# Fitting a helical minibinder to YbeY

The site on the rRNA maturation RNase YbeY from Candidatus Shikimatogenerans poses a mixed chemical problem. Its helices display oily side chains among charged ones, beside a loop with polar groups. A binder must cover the oily patches while compensating any polar group that it strips of water.

Target sequence: MNNKNKKLFFHYTKGIKNFKTYIRNKKIYYEKIIKYILKKENYKKYRMNYIFCDKVHMIILNNNIFKKKISTDVISINYCNYYNKILIGDVYICLQSTYENSLYYQVDFSYEILRNIIHGTLHILGYSDNNEYYRNIMLKKQNKYIIKYIYKYIINIEK

Starting binder sequence: MTPEERFELIQRGAYLAVKMFFQFKKLLRAIRAAKGGGTPAQRKARARARRKLLKLVRQAQKIFDMQDDDDLNEIVQEMLEQLEEAEAQ

Folding the sequences together gives this model.
Amino acid sequence: MNNKNKKLFFHYTKGIKNFKTYIRNKKIYYEKIIKYILKKENYKKYRMNYIFCDKVHMIILNNNIFKKKISTDVISINYCNYYNKILIGDVYICLQSTYENSLYYQVDFSYEILRNIIHGTLHILGYSDNNEYYRNIMLKKQNKYIIKYIYKYIINIEK
Amino acid sequence: MTPEERFELIQRGAYLAVKMFFQFKKLLRAIRAAKGGGTPAQRKARARARRKLLKLVRQAQKIFDMQDDDDLNEIVQEMLEQLEEAEAQ
């Protein structure tokens, strides 16, 4: 249940029906991780949209929004917020590219989806990957969130 | 190391860490099942789970060291301390 100041929405474009059920079955898991990150980054007020889409949709977005040196499987749009420190942003995730990357890196599709969700969320939070130095910091930060969340989950279950 | 190689190393390290923590879960269950020593079968299952965990720990630590990531190594140390505590029960 979302409170009035904490809004997380998942959206699914037409071109991903092959993956749609897979994402819906894991929605609660992804939402918990996003909320954990936003809490750790001290954001109490937010409106975040996560849009799962195909390559065609990403190409159209990329033509309208110039994001250099960022993965083609994630586009993040941060909206300027001048009052009450409300985090507002859109994270577009290309499921086709995410699936292809999961095969390339030999990782589970669910893990690669999680990695892209966290990556896009960190971009909305202001983390950069403009150069190798900032990219390394950002990648280490996202791995830290993945690993700390999973470790905490395992410890809570086994106690 | 190239940017692509660094990216791949970071992603493989995170995947290994996830496998390591799920194996830690299996070991904790085996320790609980064999409380007070357990049957020979339970002791064998515990020993197998422990060997699998330590192999994953070595693999993960090697990759974390290559990344120069003290935070991830600290989390591995916390896990190992909790394992030591669980085994001393």

The binder has 89 residues, so every residue numbered above 100 here belongs to the target. Structures are computed rather than measured, as is each verdict of stronger, weaker or unchanged binding. Each mutant is made from, and compared with, the best design so far, called the reference.

## Val18→Ala

Val18, in the binder's first helix, rests against target Tyr111 and Ile150. Is it true that Val18→Ala would impair recognition of the target?

Not true; predicted recognition stays steady, and the reference is kept. Alanine still touches Tyr111 but no longer reaches Ile150, which suggests that the latter contact contributes little in this design.

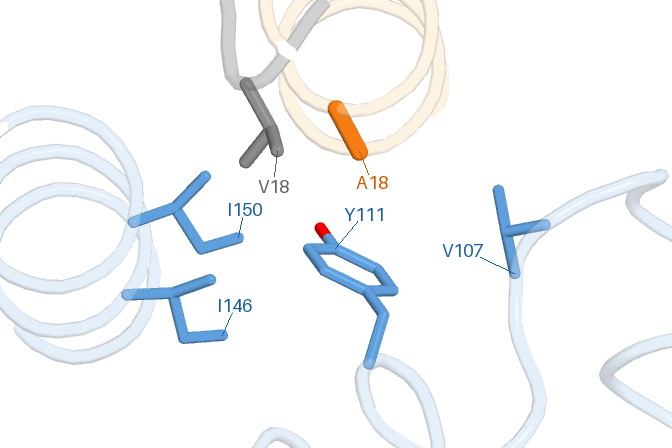
Val18→Ala, with the old side chain in gray, the new one in orange, and target Val107, Tyr111, Ile146 and Ile150 in blue. Each close-up shows one of several predicted models, with close polar atoms joined by dashes; the text counts only contacts that most of the models share.

## Ala14→Gly

Ala14, in the first helix, lies against target Asn143. What is the expected effect of Ala14→Gly on binding?

It is expected to enhance binding greatly, and this mutant becomes the reference. Glycine only grazes Arg115, Asn143 and Ile147, but binder Ile10 gains contact with Lys140, and binder Gln11 and Lys19 form hydrogen bonds to Tyr105. Although glycine usually costs helix stability, removing the methyl group may let this helix settle better against the target.

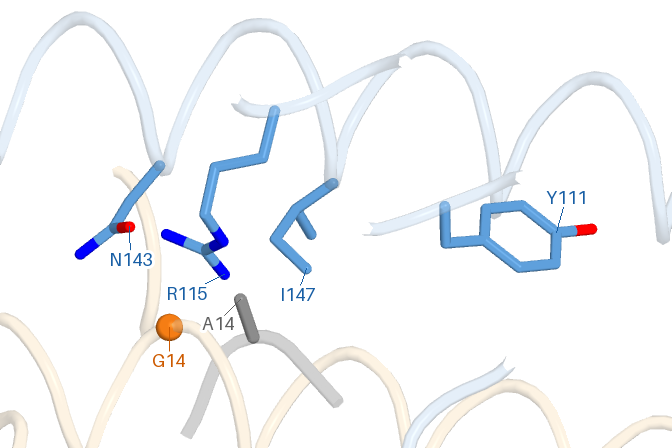
Ala14→Gly beside target Tyr111, Arg115, Asn143 and Ile147.

## Ala17→Asn

Ala17, a turn further along, contacts target Ile147. Is Ala17→Asn beneficial, detrimental or neutral?

It is predicted to be severely detrimental, so alanine stays. The mutant cannot be placed reliably on the target, leaving no new contacts to interpret. A larger, polar amide plausibly fits poorly against the oily isoleucine.

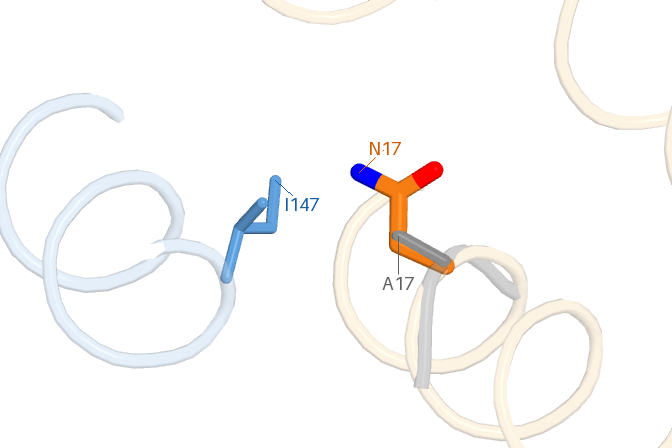
Ala17→Asn beside target Ile147.

## Lys19→Arg and Phe22→Gln

In the first helix, Lys19 touches target Gln106 and Val107 and hydrogen-bonds to the Tyr105 backbone, while Phe22 leans on Tyr111. Do Lys19→Arg and Phe22→Gln together bring a gain in affinity?

Yes, predicted affinity improves greatly, and both mutations enter the reference. Arg19 hydrogen-bonds to Gln106. Gln22 keeps the Tyr111 contact, touches Val107 and Asp108, and hydrogen-bonds to the backbone of Gln106 and Asp108. Satisfying the loop's polar groups may outweigh the salt bridges lost elsewhere, though neither mutation can take sole credit.

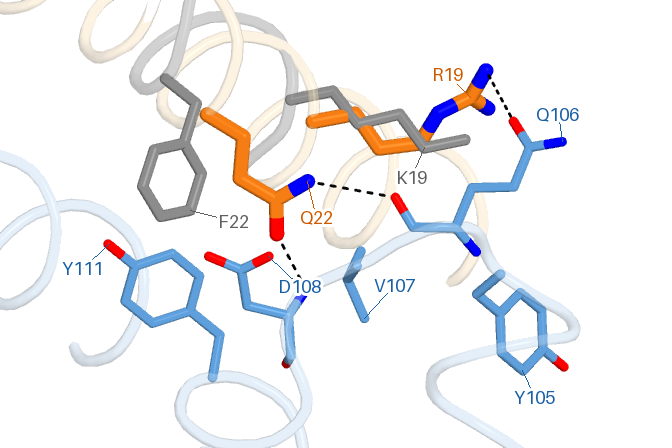
Lys19→Arg and Phe22→Gln with target Tyr105, Gln106, Val107, Asp108 and Tyr111.

## Gln22→His

Binder Gln22 bonds to the backbone of target Gln106 and Asp108 and touches Val107 and Tyr111. Would binding be better or worse after Gln22→His?

Worse, according to the prediction, so glutamine stays. Histidine makes no stable contact with the target. It can form hydrogen bonds, but its rigid ring probably cannot place them where the flexible glutamine does.

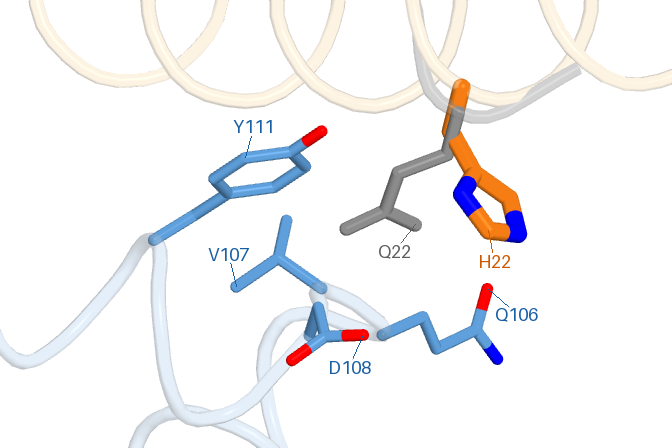
Gln22→His with target Gln106, Val107, Asp108 and Tyr111.

## Phe21→Leu

Phe21, in the first helix, sits on target Ile147, Ile150 and Tyr151. Does Phe21→Leu leave binding better or worse than in the reference?

Modelled binding is better, and the mutant becomes the reference. Leucine touches the same residues, so the contacts alone do not explain the gain. Its smaller, branched shape may suit this hydrophobic patch better than a flat ring.

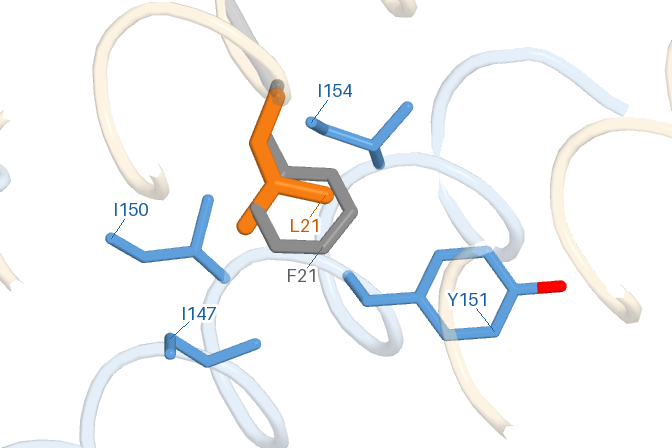
Phe21→Leu against target Ile147, Ile150, Tyr151 and Ile154.

## Met79→Ile

Met79, in the binder's third helix, only brushes target Tyr151. Met79→Ile would impair recognition: true or false?

False; computed recognition holds steady, and the reference keeps methionine. Isoleucine makes fuller contact with Tyr151, and binder Glu78 gains a hydrogen bond to that residue. These additions apparently bring no net benefit.

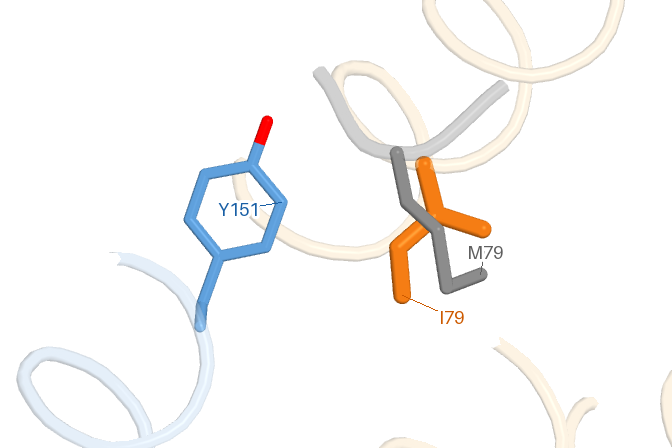
Met79→Ile beside target Tyr151.

## Tyr15→Val and Leu28→Arg

In the first helix, Tyr15 nestles among target Tyr105, Val107, Glu112 and Arg115, hydrogen-bonding to the charged pair, while Leu28 touches Glu158. What effect should Tyr15→Val with Leu28→Arg have on binding?

They are expected to diminish it sharply, and neither is kept. Val15 has no lasting target contact, Arg28 lies against Ile157, and the binder shifts position, losing the salt bridge from its Glu4 to Arg135. Losing tyrosine's reach and hydroxyl group is a likely cause, but Arg28 may share the blame.

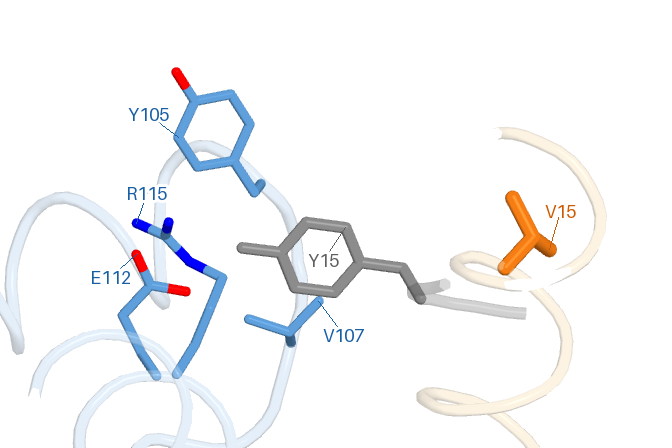
Tyr15→Val with target Tyr105, Val107, Glu112 and Arg115.

## Gln22→Leu

Binder Gln22 combines hydrogen bonds to the target loop's backbone with contacts to Val107 and Tyr111. Which word fits Gln22→Leu: beneficial, detrimental or neutral?

Detrimental, by prediction, so the reference stands. Leucine finds no stable hold on the target, and binder Val18 and Arg19 lose packing against the loop. Since leucine is similar in size but nonpolar, this result and the histidine mutant both point to the value of a well-placed amide.

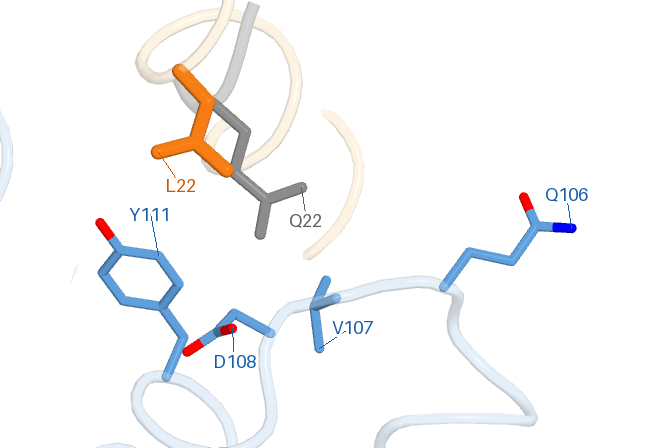
Gln22→Leu with target Gln106, Val107, Asp108 and Tyr111.

## Gly14→Asn

Binder Gly14 makes only glancing contact with target Arg115 and Asn143. Is Gly14→Asn a gain-of-affinity mutation?

No, it reduces predicted affinity, and glycine stays. Asparagine hydrogen-bonds to both residues, yet binder Glu4 loses its salt bridge to Arg135 and binder Phe64 leaves Ile147. A side chain here may prop the helix out of its best position, as alanine seems to do.

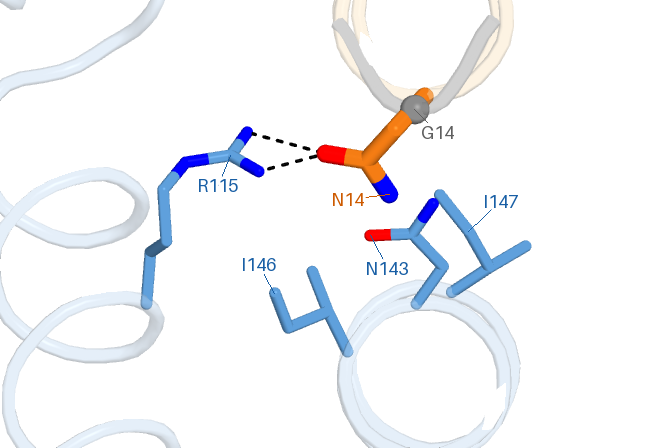
Gly14→Asn with target Arg115, Asn143, Ile146 and Ile147.

## Gln11→Arg and Asp71→Ala

Gln11, in the first helix, skims target Tyr105 and Leu139, while Asp71, in a binder loop, forms a salt bridge with Lys144. Would the binder bind better or worse after Gln11→Arg and Asp71→Ala?

Neither; predicted binding is similar, and the pair is not carried forward. Arg11 rests on Tyr105 and hydrogen-bonds to it, while Ala71 touches Lys144 without the charge pairing. A gain may cancel a loss, or both mutations may matter little.

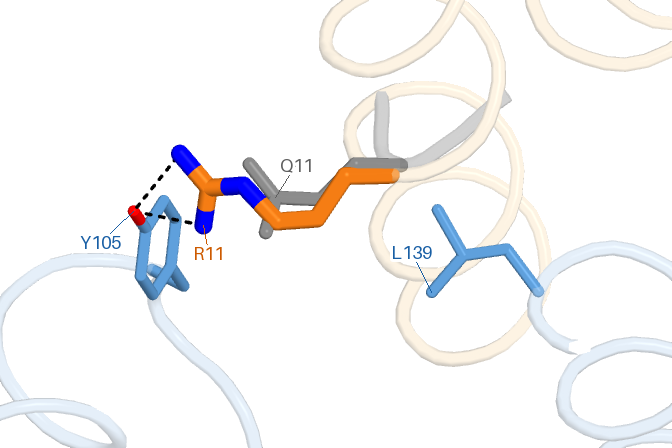
Gln11→Arg beside target Tyr105 and Leu139.

## Gly14→Asp

Binder Gly14 lies just within reach of target Asn143 and the positively charged Arg115. Does the Gly14→Asp mutant hold the target more or less tightly than the reference does?

It is computed to hold less tightly, so glycine remains. Aspartate forms a salt bridge with Arg115 and touches Asn143, while binder Arg6 ends up near the like-charged Lys140. With alanine, asparagine and aspartate all behind glycine, limited room is the simplest inference.

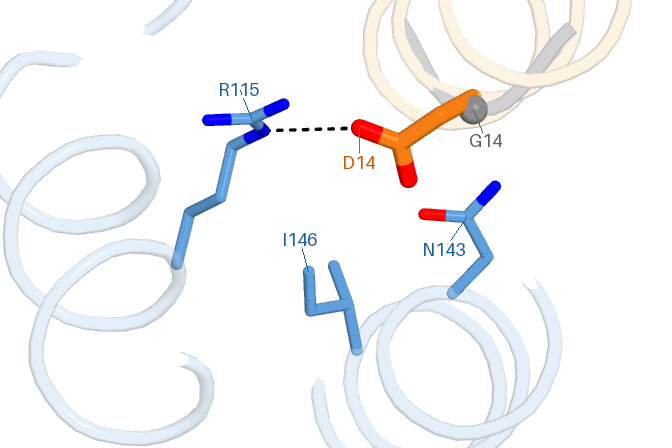
Gly14→Asp with target Arg115, Asn143 and Ile146.

## Arg6→Lys

Arg6, early in the first helix, has only marginal contact with target Asn136. Is it true that Arg6→Lys would weaken recognition?

No; modelled recognition is about the same, and the reference is unchanged. Lysine keeps both the positive charge and the faint contact, as might be expected of a conservative mutation at the rim of an interface.

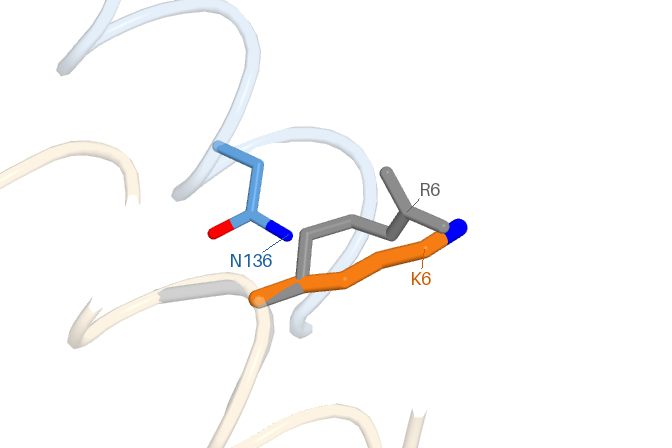
Arg6→Lys beside target Asn136.

## Arg29→Tyr

Arg29, late in the first helix, forms a salt bridge with target Glu158. In brief, how is Arg29→Tyr expected to affect binding?

It is expected to have essentially no effect, and arginine is retained. Tyrosine hydrogen-bonds to the Ile154 backbone and lies against Ile157, while binder Lys25, Leu28 and Arg32 lose interactions with Glu158. One set of contacts appears to substitute for the other.

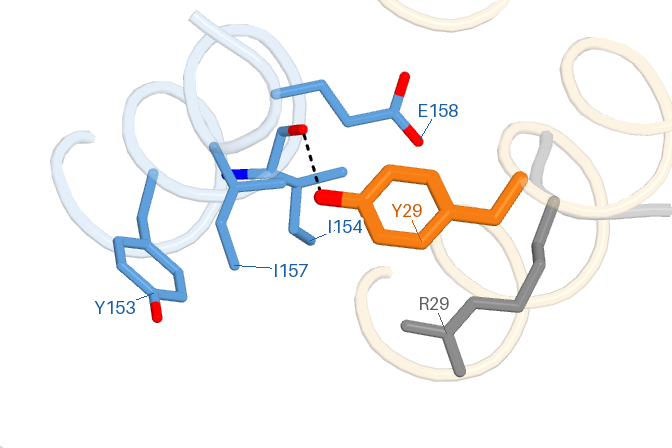
Arg29→Tyr with target Tyr153, Ile154, Ile157 and Glu158.

## Ile10→Asn and Tyr15→Arg

Ile10, in the first helix, contacts target Asn136, Leu139 and Lys140, and its backbone bonds to Asn143. Binder Tyr15 touches Tyr105 and Val107 and bonds to Glu112 and Arg115. Is Ile10→Asn with Tyr15→Arg beneficial, detrimental or neutral?

The pair is predicted to be detrimental and is dropped. Asn10 hydrogen-bonds to Asn136 and keeps the Leu139 and Asn143 contacts, but loses Lys140. Arg15 forms a salt bridge with Glu112, but loses Val107 and brings positive charge close to Arg115. That repulsion may contribute, although the effects of the mutations cannot be separated.

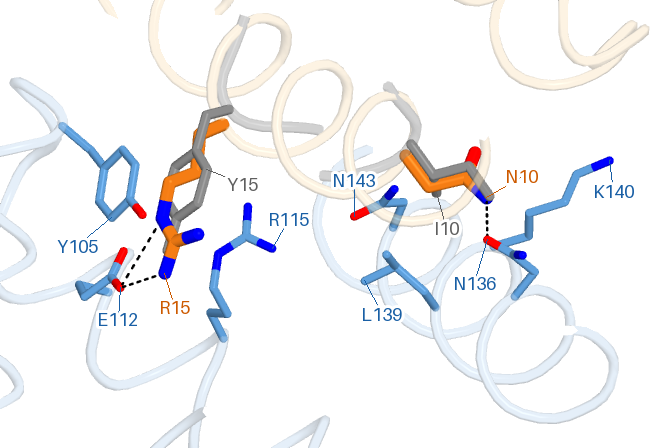
Ile10→Asn and Tyr15→Arg with target Tyr105, Glu112, Arg115, Asn136, Leu139, Lys140 and Asn143.

## Tyr15→Arg and Leu21→Val

Binder Tyr15 bridges target Glu112 and Arg115, while binder Leu21 covers Ile147, Ile150 and Tyr151. Does combining Tyr15→Arg with Leu21→Val increase affinity?

No, predicted affinity falls steeply, and the reference stands. Arg15 again pairs with Glu112 while sitting close to Arg115. The shorter Val21 loses Ile147, and binder Gln22 loses its bond to the Gln106 backbone. Charge repulsion and thinner hydrophobic coverage may both play a part.

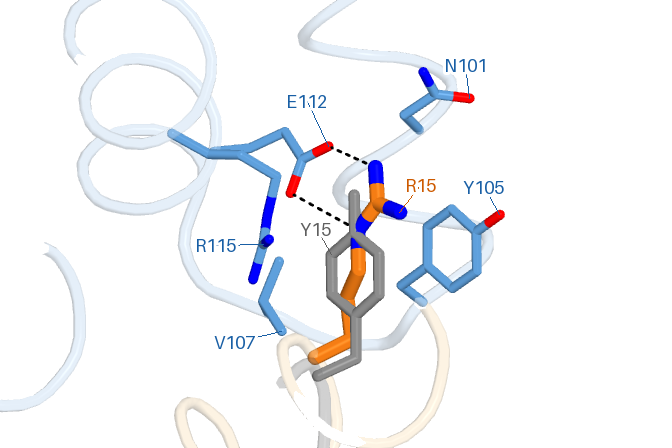
Tyr15→Arg with target Asn101, Tyr105, Val107, Glu112 and Arg115.

## Tyr15→Arg and Leu21→Phe

Binder Tyr15 again starts out bonded to target Glu112 and Arg115, with Leu21 on Ile147, Ile150 and Tyr151. Would binding be better or worse after Tyr15→Arg and Leu21→Phe?

Far worse, the computation indicates, and neither mutation is kept. Arg15 meets the same mix of attraction and repulsion, and Phe21 lacks the Ile150 contact. The earlier single mutant favors leucine over phenylalanine, so the loss probably does not come from Arg15 alone.

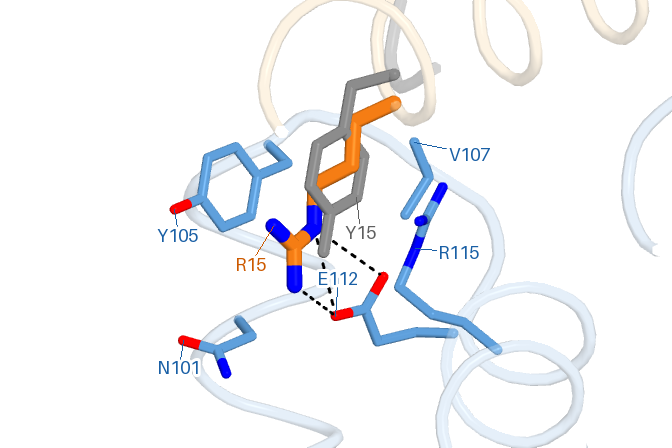
Tyr15→Arg among target Asn101, Tyr105, Val107, Glu112 and Arg115.

## The final design

The best design carries Ala14→Gly, Lys19→Arg, Phe21→Leu and Phe22→Gln, all in the first helix. It is predicted to bind far better than the starting design, and its interface is modelled with confidence.

Final binder sequence: MTPEERFELIQRGGYLAVRMLQQFKKLLRAIRAAKGGGTPAQRKARARARRKLLKLVRQAQKIFDMQDDDDLNEIVQEMLEQLEEAEAQ

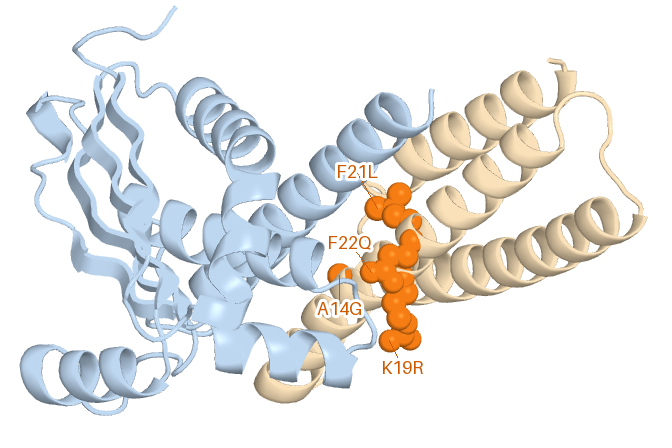
The whole final complex, with the target in pale blue, the binder in pale orange, and side chains that differ from the start as orange spheres.

## What this target wants from a binder

The binder's first helix carries most of the modelled interface. The predictions favor glycine at position 14, facing target Arg115 and Asn143, and alanine over asparagine at 17, facing Ile147. At 21 they favor leucine on the hydrophobic patch of Ile147, Ile150 and Tyr151.

Beside the target loop they favor glutamine at 22, whose amide reaches the backbone, accompanied by arginine at 19, whose separate contribution is untested. They also favor keeping tyrosine at 15, where an uncharged side chain can bond to both Glu112 and Arg115. Every mutant lacking it fares worse, though each carries another mutation too.

Binder positions 6, 11, 18, 29, 71 and 79 tolerate the mutations tried without predicted gain. The predictions argue against a side chain at 14, even one that adds a hydrogen bond or salt bridge, against polar bulk at 17, phenylalanine at 21, and histidine or leucine at 22, and probably against a short or positively charged residue at 15.